A binder for this site has to reach greasy side chains without quarrelling with the charges around them. The target, a mannose-1-phosphate guanylyltransferase from Bacteroidota, offers leucines, an isoleucine and aromatic rings on a helix, strands and a loop, interspersed with mostly acidic residues. Every structure and effect described here comes from computer prediction, not measurement.

The target sequence, possibly a single domain: MQSRIMYIEHKTDQNDRGEAWIGMVEFSKSGQTVYFNGHAYKKLKSGGTVGNFYDIESEDEFWISGVKKNRQDRHWAGSGKIKIEKAIIEEYLNIVDFSELDEQHYELGEPDRTDKRKFLEIENEKIE

The starting binder, a nanobody numbered sequentially along its chain: EVQLVESGGGLVQAGGSLRLSCVASGIGANVDAMAWYRQPPGNERDWVATILGTLISYADSVKGRFTVSRDNAKNTLYLQMNSLEPEDTATYYCWDYKQKIWGQGTLVTVSS

Computed backbone of the complex, before any changes:
């Protein structure tokens, strides 16, 4: 299972102010599913209306991308604080300079753990 | 080589206050990217607060009671602890994210 620090932003009905995270995500073997914060997100093959992934439970669209060195991670220049997973701060500081982080734009948080077994059953039904 | 030394711990009654210090010394020492952790007796270290440049964030259990600050001229990180409760009893450590080092710790005991 591959893991990577990524940017995750809720897009559906959020007026570009959706909840956003920088955190360690896990990928399915195919790379089509991303697990983070208690959720599973599946890649939109042809693109969505506002995002590039969708939450398989809610069907809301999300924007999920690599973390940018220039800290302009907000999709479409949106706004709102970005939550940084506290367990990955050391690794994130290899990407950005700590002096450019401030409480106006960022906060620290602890994402929910993701029970991948729950979602493997859902994915299997969908595949079949 | 950077070293971190915590101080200011002690015995205090519930409802009291203490201010902890963490002094960074050595060539290149600074307190720009730091955290406070605590280890209650017989338990693992728990995150208390983090300061990254001007970003400061607290664990929910200490929000509103604890305040992190720094004095860059003294290379010192502070933890002001107010409204202390027996559950705050722990050895308190500072952590340097850049140097990846811990201090030796300072014991805080809060009695009923």
């Amino acid at each position: 299972m591959q893991s990577r620090i990524m940017y995750i932003e809720h897009k559906t009905d959020q007026n570009d102010r959706g909840e956003a995270w920088i955190g360690m995500v896990e990928f399915s073997k195919s790379g089509q599913t991303v697990y983070f914060n208690g959720h599973a997100y599946k890649k939109l093959k042809s693109g969505g209306t506002v995002g590039n992934f969708y939450d398989i439970e809610s069907e809301d669209e999300f924007w999920i991308s690599g973390v940018k060195k220039n800290r302009q991670d907000r999709h479409w220049a949106g706004s709102g604080k970005i939550k940084i997973e506290k367990a990955i701060i050391e690794e994130y500081l290899n990407i950005v300079d700590f002096s450019e982080l401030d409480e106006q734009h960022y906060e620290l948080g602890e994402p929910d753990r993701t029970d991948k077994r729950k979602f493997l059953e859902i994915e299997n039904e969908k595949i079949e | 080589e950077v070293q971190l030394v915590e101080s200011g711990g002690g015995l205090v009654q519930a409802g009291g206050s203490l201010r902890l210090s963490c002094v960074a010394s050595g060539i290149g020492a600074n307190v720009d990217a730091m955290a406070w952790y605590r280890q209650p007796p017989g338990n693992e270290r728990d995150w208390v607060a983090t300061i990254l440049g001007t970003l400061i964030s607290y664990a929910d259990s200490v929000k509103g009671r604890f305040t992190v600050s720094r004095d860059n001229a003294k290379n010192t990180l502070y933890l002001q602890m107010n409204s202390l409760e027996p559950e705050d009893t722990a050895t308190y450590y500072c952590w340097d994210y850049k140097q990846k080092i811990w201090g030796q710790g300072t014991l805080v005991t809060v009695s009923s």

The binder's CDR2 lies against the target's Ile89 and its stretch from Leu101 to Leu108, while CDR3 meets Ile89, Glu90 and Phe98. Each round makes one or more swaps in the parent, the best design so far, and is compared with it.

We begin with proline in place of the binder's Leu52, which rests against the target's Ile89. This is expected to hurt badly, and the parent stays. No reliable pose emerges; proline may distort CDR2 while also shortening its hydrophobic reach.

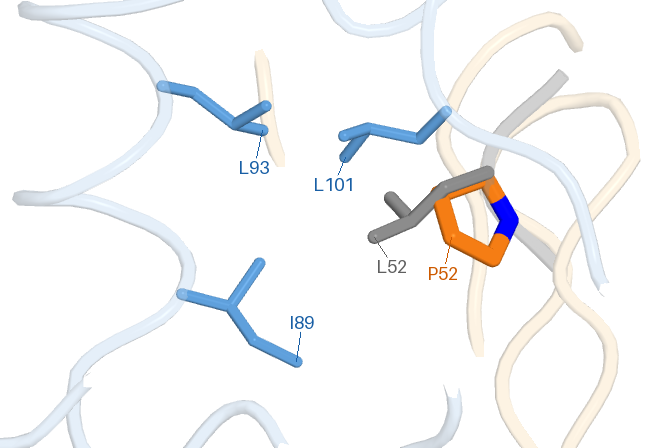
Proline in place of Leu52, overlaid on the parent's pose near target Ile89, Leu93 and Leu101, with the old side chain gray, the new orange and target residues blue. Each close-up shows one of several predicted models, with close polar atoms joined by dashes; some don't hold up in repeat predictions, and the text doesn't count them.

Next come tyrosine in place of Leu55 and valine in place of Tyr97. The leucine nestles among target Leu101, Asp102, Tyr106 and Leu108; the tyrosine covers target Ile89 and Glu90. The pair is expected to hurt greatly. The complex cannot be modelled confidently, and either change of shape could be responsible.

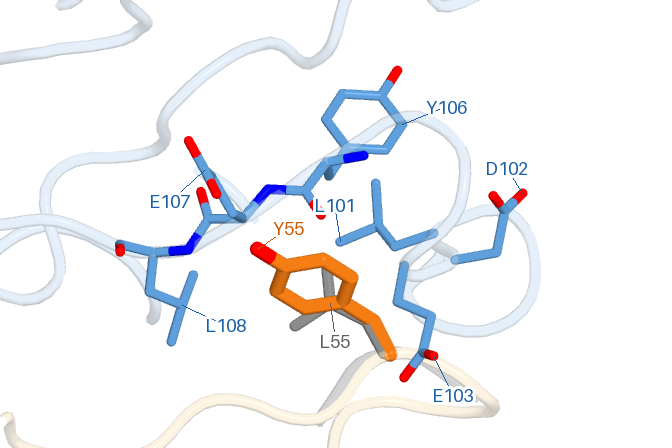
Tyrosine in place of Leu55, overlaid on the parent's pose near target Leu101, Tyr106 and Leu108.

The third round puts leucine in place of Lys98, which leans on the target's Phe98. It is expected to hurt severely. Leucine seems a natural partner for an aromatic ring, but no dependable pose remains to explain the result.

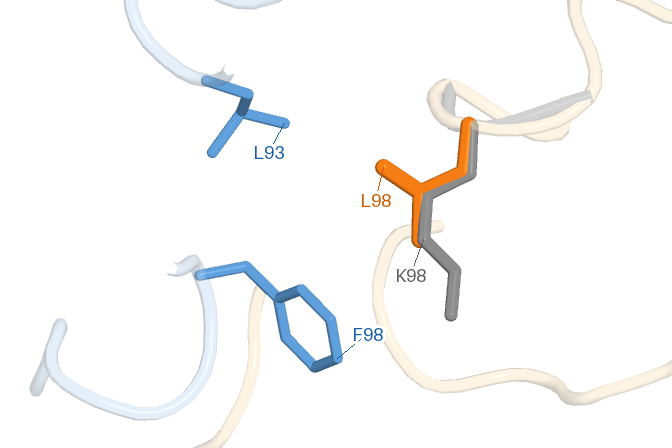
Leucine in place of Lys98, overlaid on the parent's pose beside target Leu93 and Phe98.

Now take isoleucine in place of Thr54, which hydrogen-bonds to the backbone of target Leu101, and valine in place of Leu55, its neighbour in the hydrophobic patch. Together they are expected to hurt a great deal. The pose becomes uncertain, perhaps because isoleucine lacks the hydroxyl and valine reaches less far.

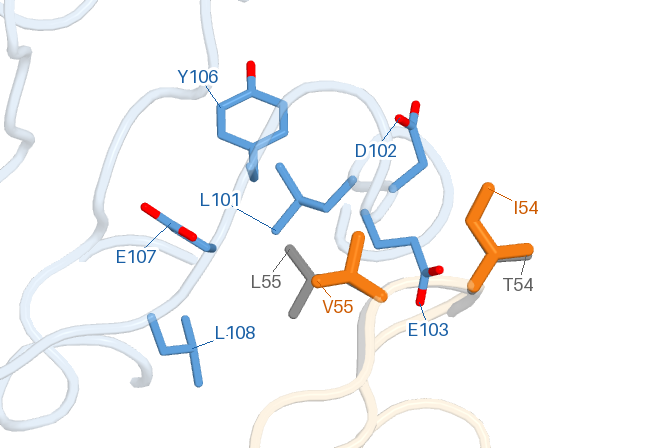
Isoleucine in place of Thr54 and valine in place of Leu55, overlaid on the parent's pose near target Leu101 and Tyr106.

Round five places phenylalanine at both Leu55, beside target Tyr106 and Leu108, and Tyr97, over target Ile89 and Glu90. This is expected to hurt heavily. With no trustworthy pose, we cannot tell whether added bulk at 55 or the missing hydroxyl at 97 matters more.

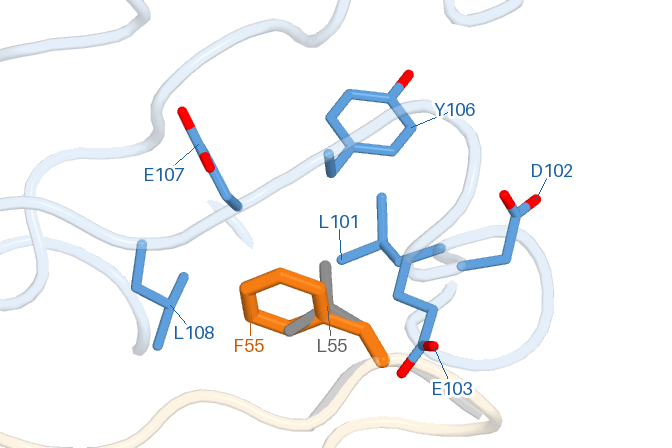
Phenylalanine in place of Leu55, overlaid on the parent's pose near target Leu101, Tyr106 and Leu108.

Consider glutamate in place of Thr54 and isoleucine in place of Leu55, both of which contact target Leu101. These swaps are expected to hurt badly, so the starting design remains the parent. No firm placement is found. Glutamate may be repelled by the acidic loop, and isoleucine branches closer to the backbone than leucine.

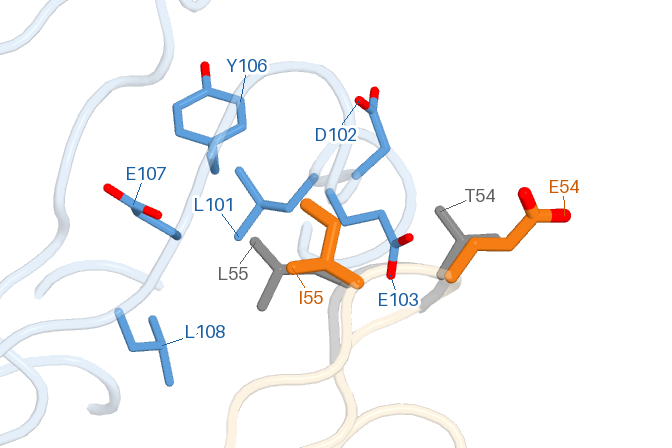
Glutamate in place of Thr54 and isoleucine in place of Leu55, overlaid on the parent's pose near target Leu101, Asp102 and Glu103.

In CDR1, round seven tries threonine in place of Asp32, which touches target Phe98. The swap is expected to help, and this design becomes the parent. Threonine meets target Ser99 and Glu100 instead, while the binder's Leu55 gains target Glu103. Shedding a negative charge near an acidic loop may suit this particular arrangement.

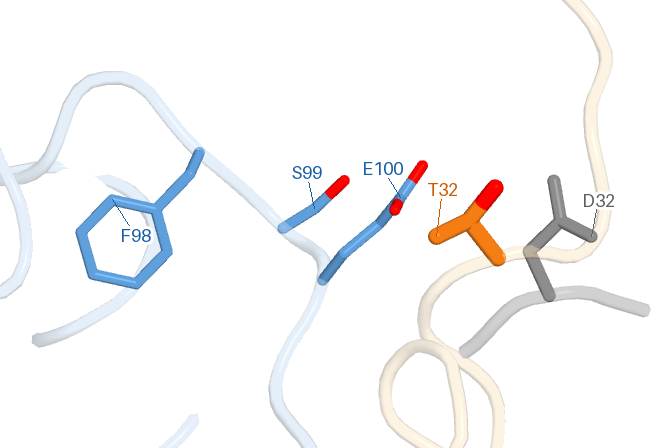
Threonine in place of Asp32, with target Phe98, Ser99 and Glu100.

Then comes aspartate in place of Ser57, which sits against target Leu108. It is expected to make little difference and is not kept. Aspartate retains that contact and forms a salt bridge with target Lys86, but the binder's Thr54 loses its hydrogen bond to target Leu101. Gain and loss may cancel.

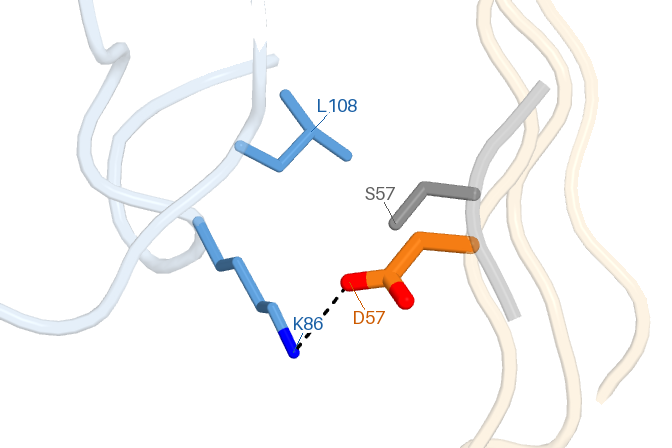
Aspartate in place of Ser57, with target Lys86 and Leu108.

Round nine combines isoleucine in place of Leu52, aspartate in place of Ser57 and arginine in place of Lys100. The old leucine contacts target Ile89 and Leu101, the serine touches target Leu108, and the lysine only grazes target Glu90 and Asn94. The trio is expected to help, and all three carry forward. Ile52 now lies against target Leu93, Glu100 and Leu101, while Asp57 and Arg100 form salt bridges with target Lys86 and Glu90, respectively. The binder's Lys98 also pairs with target Asp97. Better charge matching is a plausible reason, though no single swap can claim the credit.

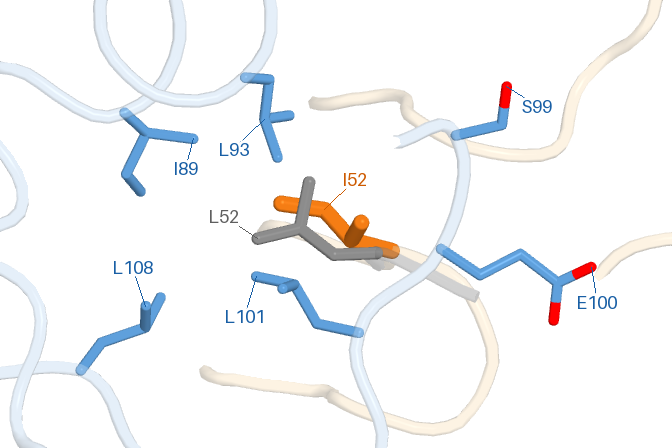
Isoleucine in place of Leu52, with target Ile89, Leu93, Glu100 and Leu101.

Next we try arginine in place of Lys98 and histidine in place of Arg100. The lysine bridges to target Asp97 and hydrogen-bonds to the backbone of target Leu93 and Phe98; the old arginine bridges to target Glu90. This is expected to hurt greatly, and the parent stands. Both new residues still touch the target, but both salt bridges vanish, a likely source of the cost.

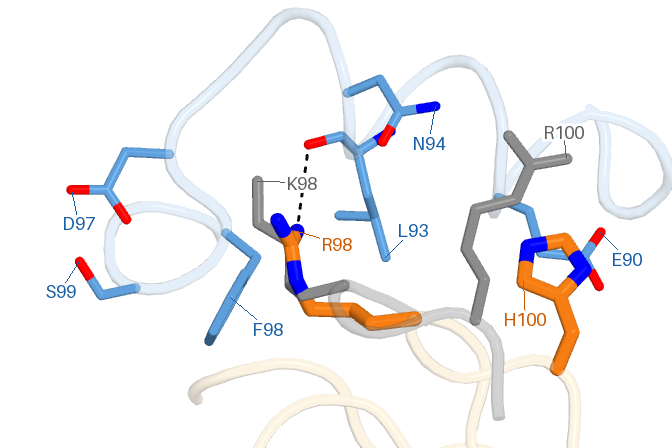
Arginine in place of Lys98 and histidine in place of Arg100, with target Glu90, Leu93, Asp97 and Phe98.

Round eleven has aspartate in place of Thr54, which now bonds to the backbone of target Leu101 and Glu103, and tyrosine in place of Asp57, the partner of target Lys86. The combination is expected to hurt severely. No convincing pose results. Plausibly, one negative charge arrives beside acids while another leaves a lysine.

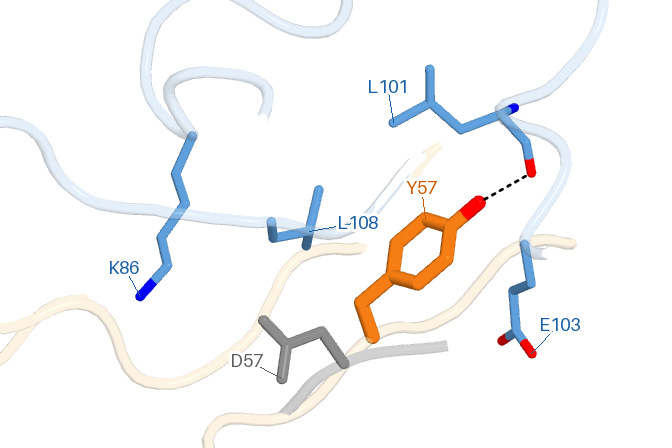
Tyrosine in place of Asp57, with target Lys86, Leu101, Glu103 and Leu108.

What about threonine in place of Arg100, the residue paired with target Glu90? This lone swap is expected to hurt badly. Threonine hardly reaches the glutamate, and the binder's Lys98 loses its bridge to target Asp97. Length and positive charge at 100 probably help hold CDR3 against the helix.

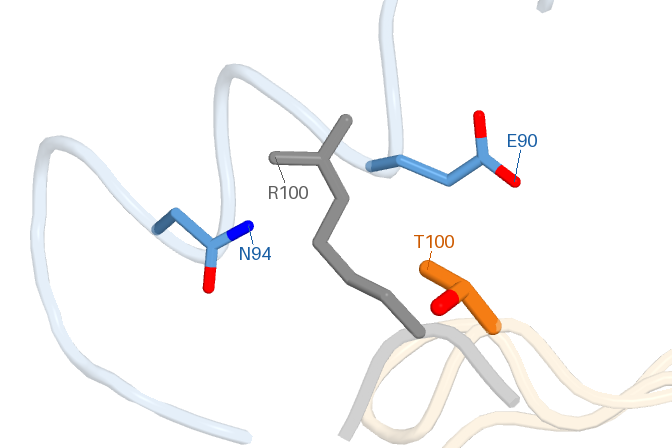
Threonine in place of Arg100, with target Glu90 and Asn94.

Round thirteen uses asparagine in place of Thr32, which touches target Glu100, and lysine in place of Arg100, bridged to target Glu90. The pair is expected to hurt, though less drastically, and is dropped. Both contacts survive, salt bridge included, so they do not explain the decline.

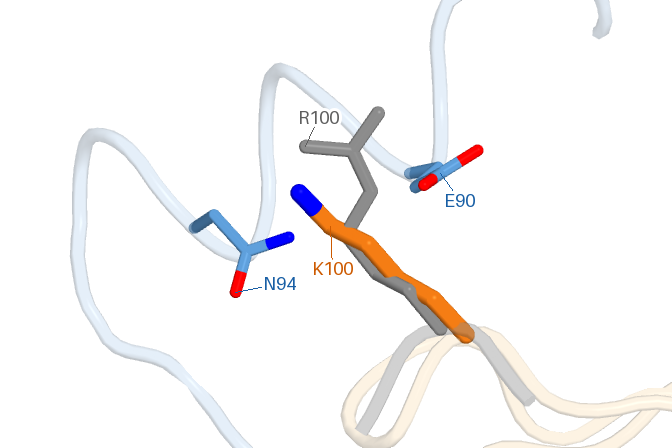
Lysine in place of Arg100, with target Glu90 and Asn94.

Now take serine in place of Gly53, which just brushes target Glu100 and Leu101, with tyrosine in place of Asp57, beside target Lys86 and Leu108. These are expected to hurt heavily. The placement is unreliable; CDR2 may need glycine's flexibility, or the ring at 57 may not fit.

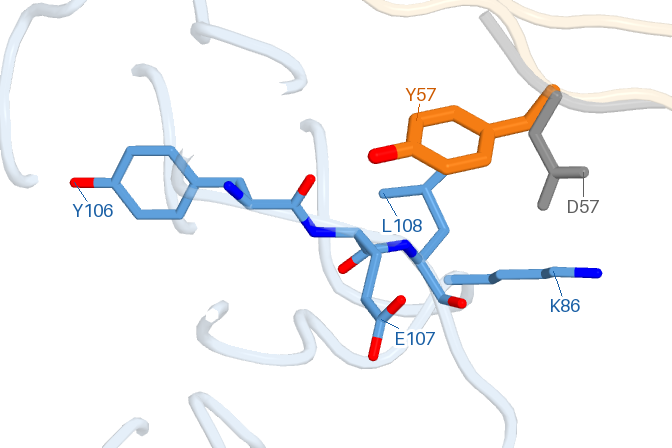
Tyrosine in place of Asp57, overlaid on the parent's pose near target Lys86 and Leu108.

Round fifteen brings arginine in place of Gly53, at the edge of target Glu100 and Leu101, and tryptophan in place of Leu55, among target Leu101, Glu103, Tyr106 and Leu108. It is expected to hurt greatly. No credible pose appears, and two much larger side chains may crowd the loop.

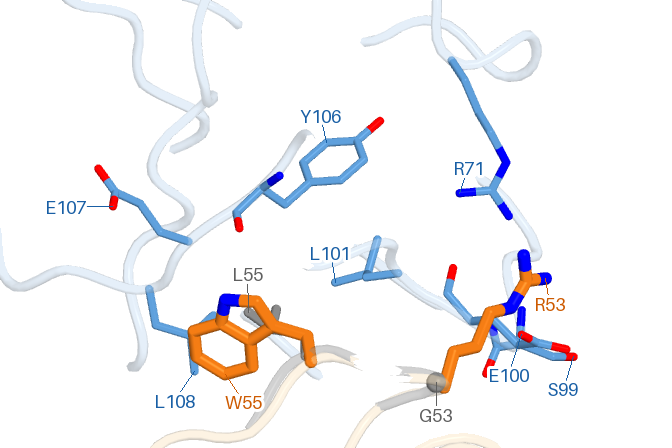
Arginine in place of Gly53 and tryptophan in place of Leu55, overlaid on the parent's pose near target Glu100, Leu101 and Tyr106.

Next are aspartate in place of Thr32, which touches target Glu100, and leucine in place of Lys98, which engages target Leu93, Asp97 and Phe98. The two are expected to help, giving a new parent. Leu98 settles against target Leu93, the binder's Asp32 and Ile52 meet target Phe98, and its Trp47 gains target Leu108. Hydrophobic packing may outweigh the lost salt bridge. Notice that round three also had Asp32 and Leu98: this design differs only by Ile52, Asp57 and Arg100, so context evidently matters.

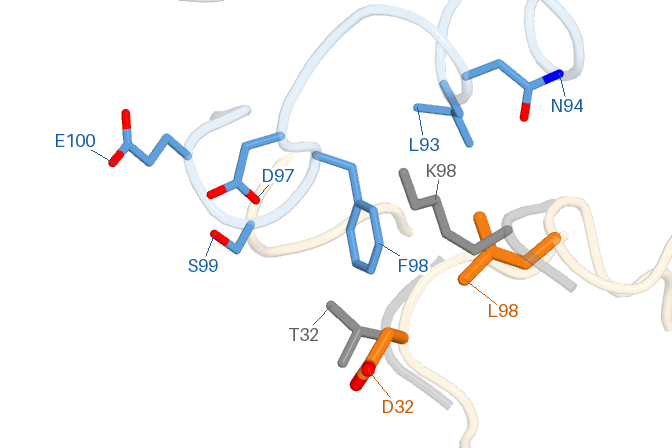
Aspartate in place of Thr32 and leucine in place of Lys98, with target Leu93, Asp97, Phe98 and Glu100.

Round seventeen tries threonine in place of Ile56, which skims target Glu103, and serine in place of Asp57, now hydrogen-bonded to the backbone of target Leu108. The swaps are expected to hurt badly and are discarded. Without a dependable pose the cause is unclear; serine served in earlier parents, so the change at 56 may matter.

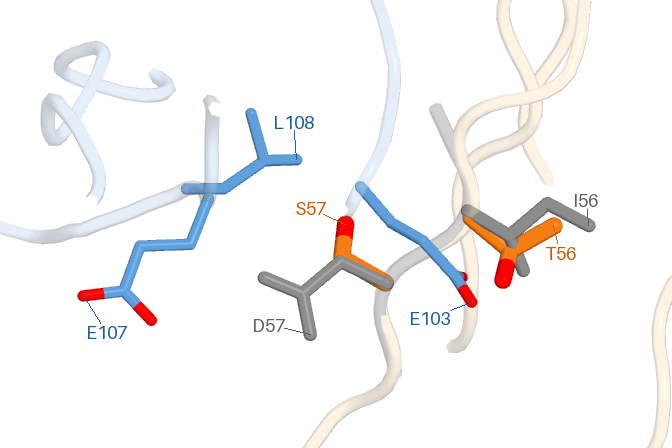
Threonine in place of Ile56 and serine in place of Asp57, overlaid on the parent's pose near target Glu103 and Leu108.

Then come tyrosine in place of Ile52, valine in place of Ile56 and phenylalanine in place of Tyr97. The old residues touch, respectively, target Leu93 and Phe98, target Glu103 faintly, and target Ile89, Glu90 and Leu93. This set is expected to hurt severely, and the parent stays. No confident model emerges; crowding at 52 is one possibility among several.

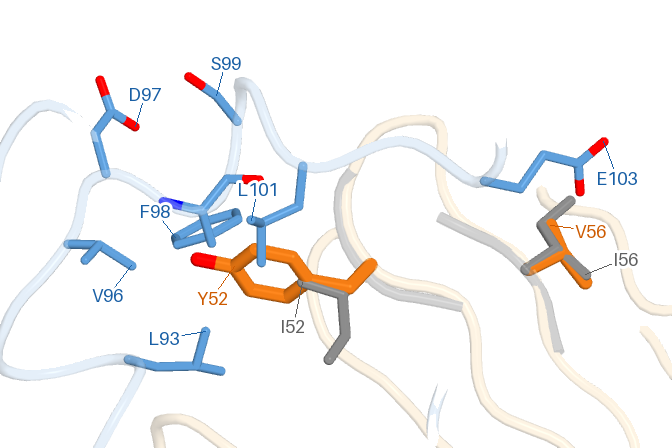
Tyrosine in place of Ile52 and valine in place of Ile56, overlaid on the parent's pose near target Leu93, Phe98 and Glu103.

The best design is therefore that of round sixteen, with Ile52, Asp57, Leu98 and Arg100 as its net changes. It is predicted to be far better than the start, although its modelled interface carries only moderate confidence.

Its sequence: EVQLVESGGGLVQAGGSLRLSCVASGIGANVDAMAWYRQPPGNERDWVATIIGTLIDYADSVKGRFTVSRDNAKNTLYLQMNSLEPEDTATYYCWDYLQRIWGQGTLVTVSS

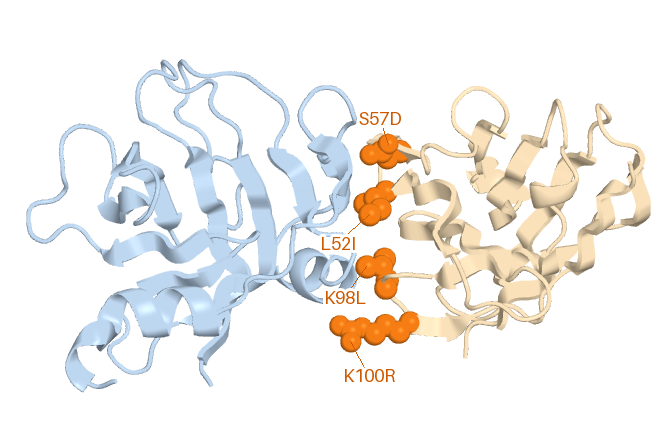
The final complex, with the target pale blue, the binder pale orange and side chains differing from the start as orange spheres.

For this target, the predictions favor a closely fitted hydrophobic centre with polar anchors. On the binder, that means Ile52 against target Leu93 and Phe98, Leu55 against target Leu101 and Tyr106, and Tyr97 over the helix. Leu98 suits target Leu93, but only in the right company. The binder's Thr54 and Asp57 supply hydrogen bonds to the backbone of target Leu101 and Leu108, while Trp47 and Thr50 cover Leu108. Target Glu90 is best met by Trp95 and a long, basic residue such as Arg100.

The predictions disfavor proline at binder position 52 and threonine at 100. They also argue against bulky rings in CDR2, acids at 54, and replacing Gly53, Leu55 or Tyr97, though those swaps were only ever tried in combination.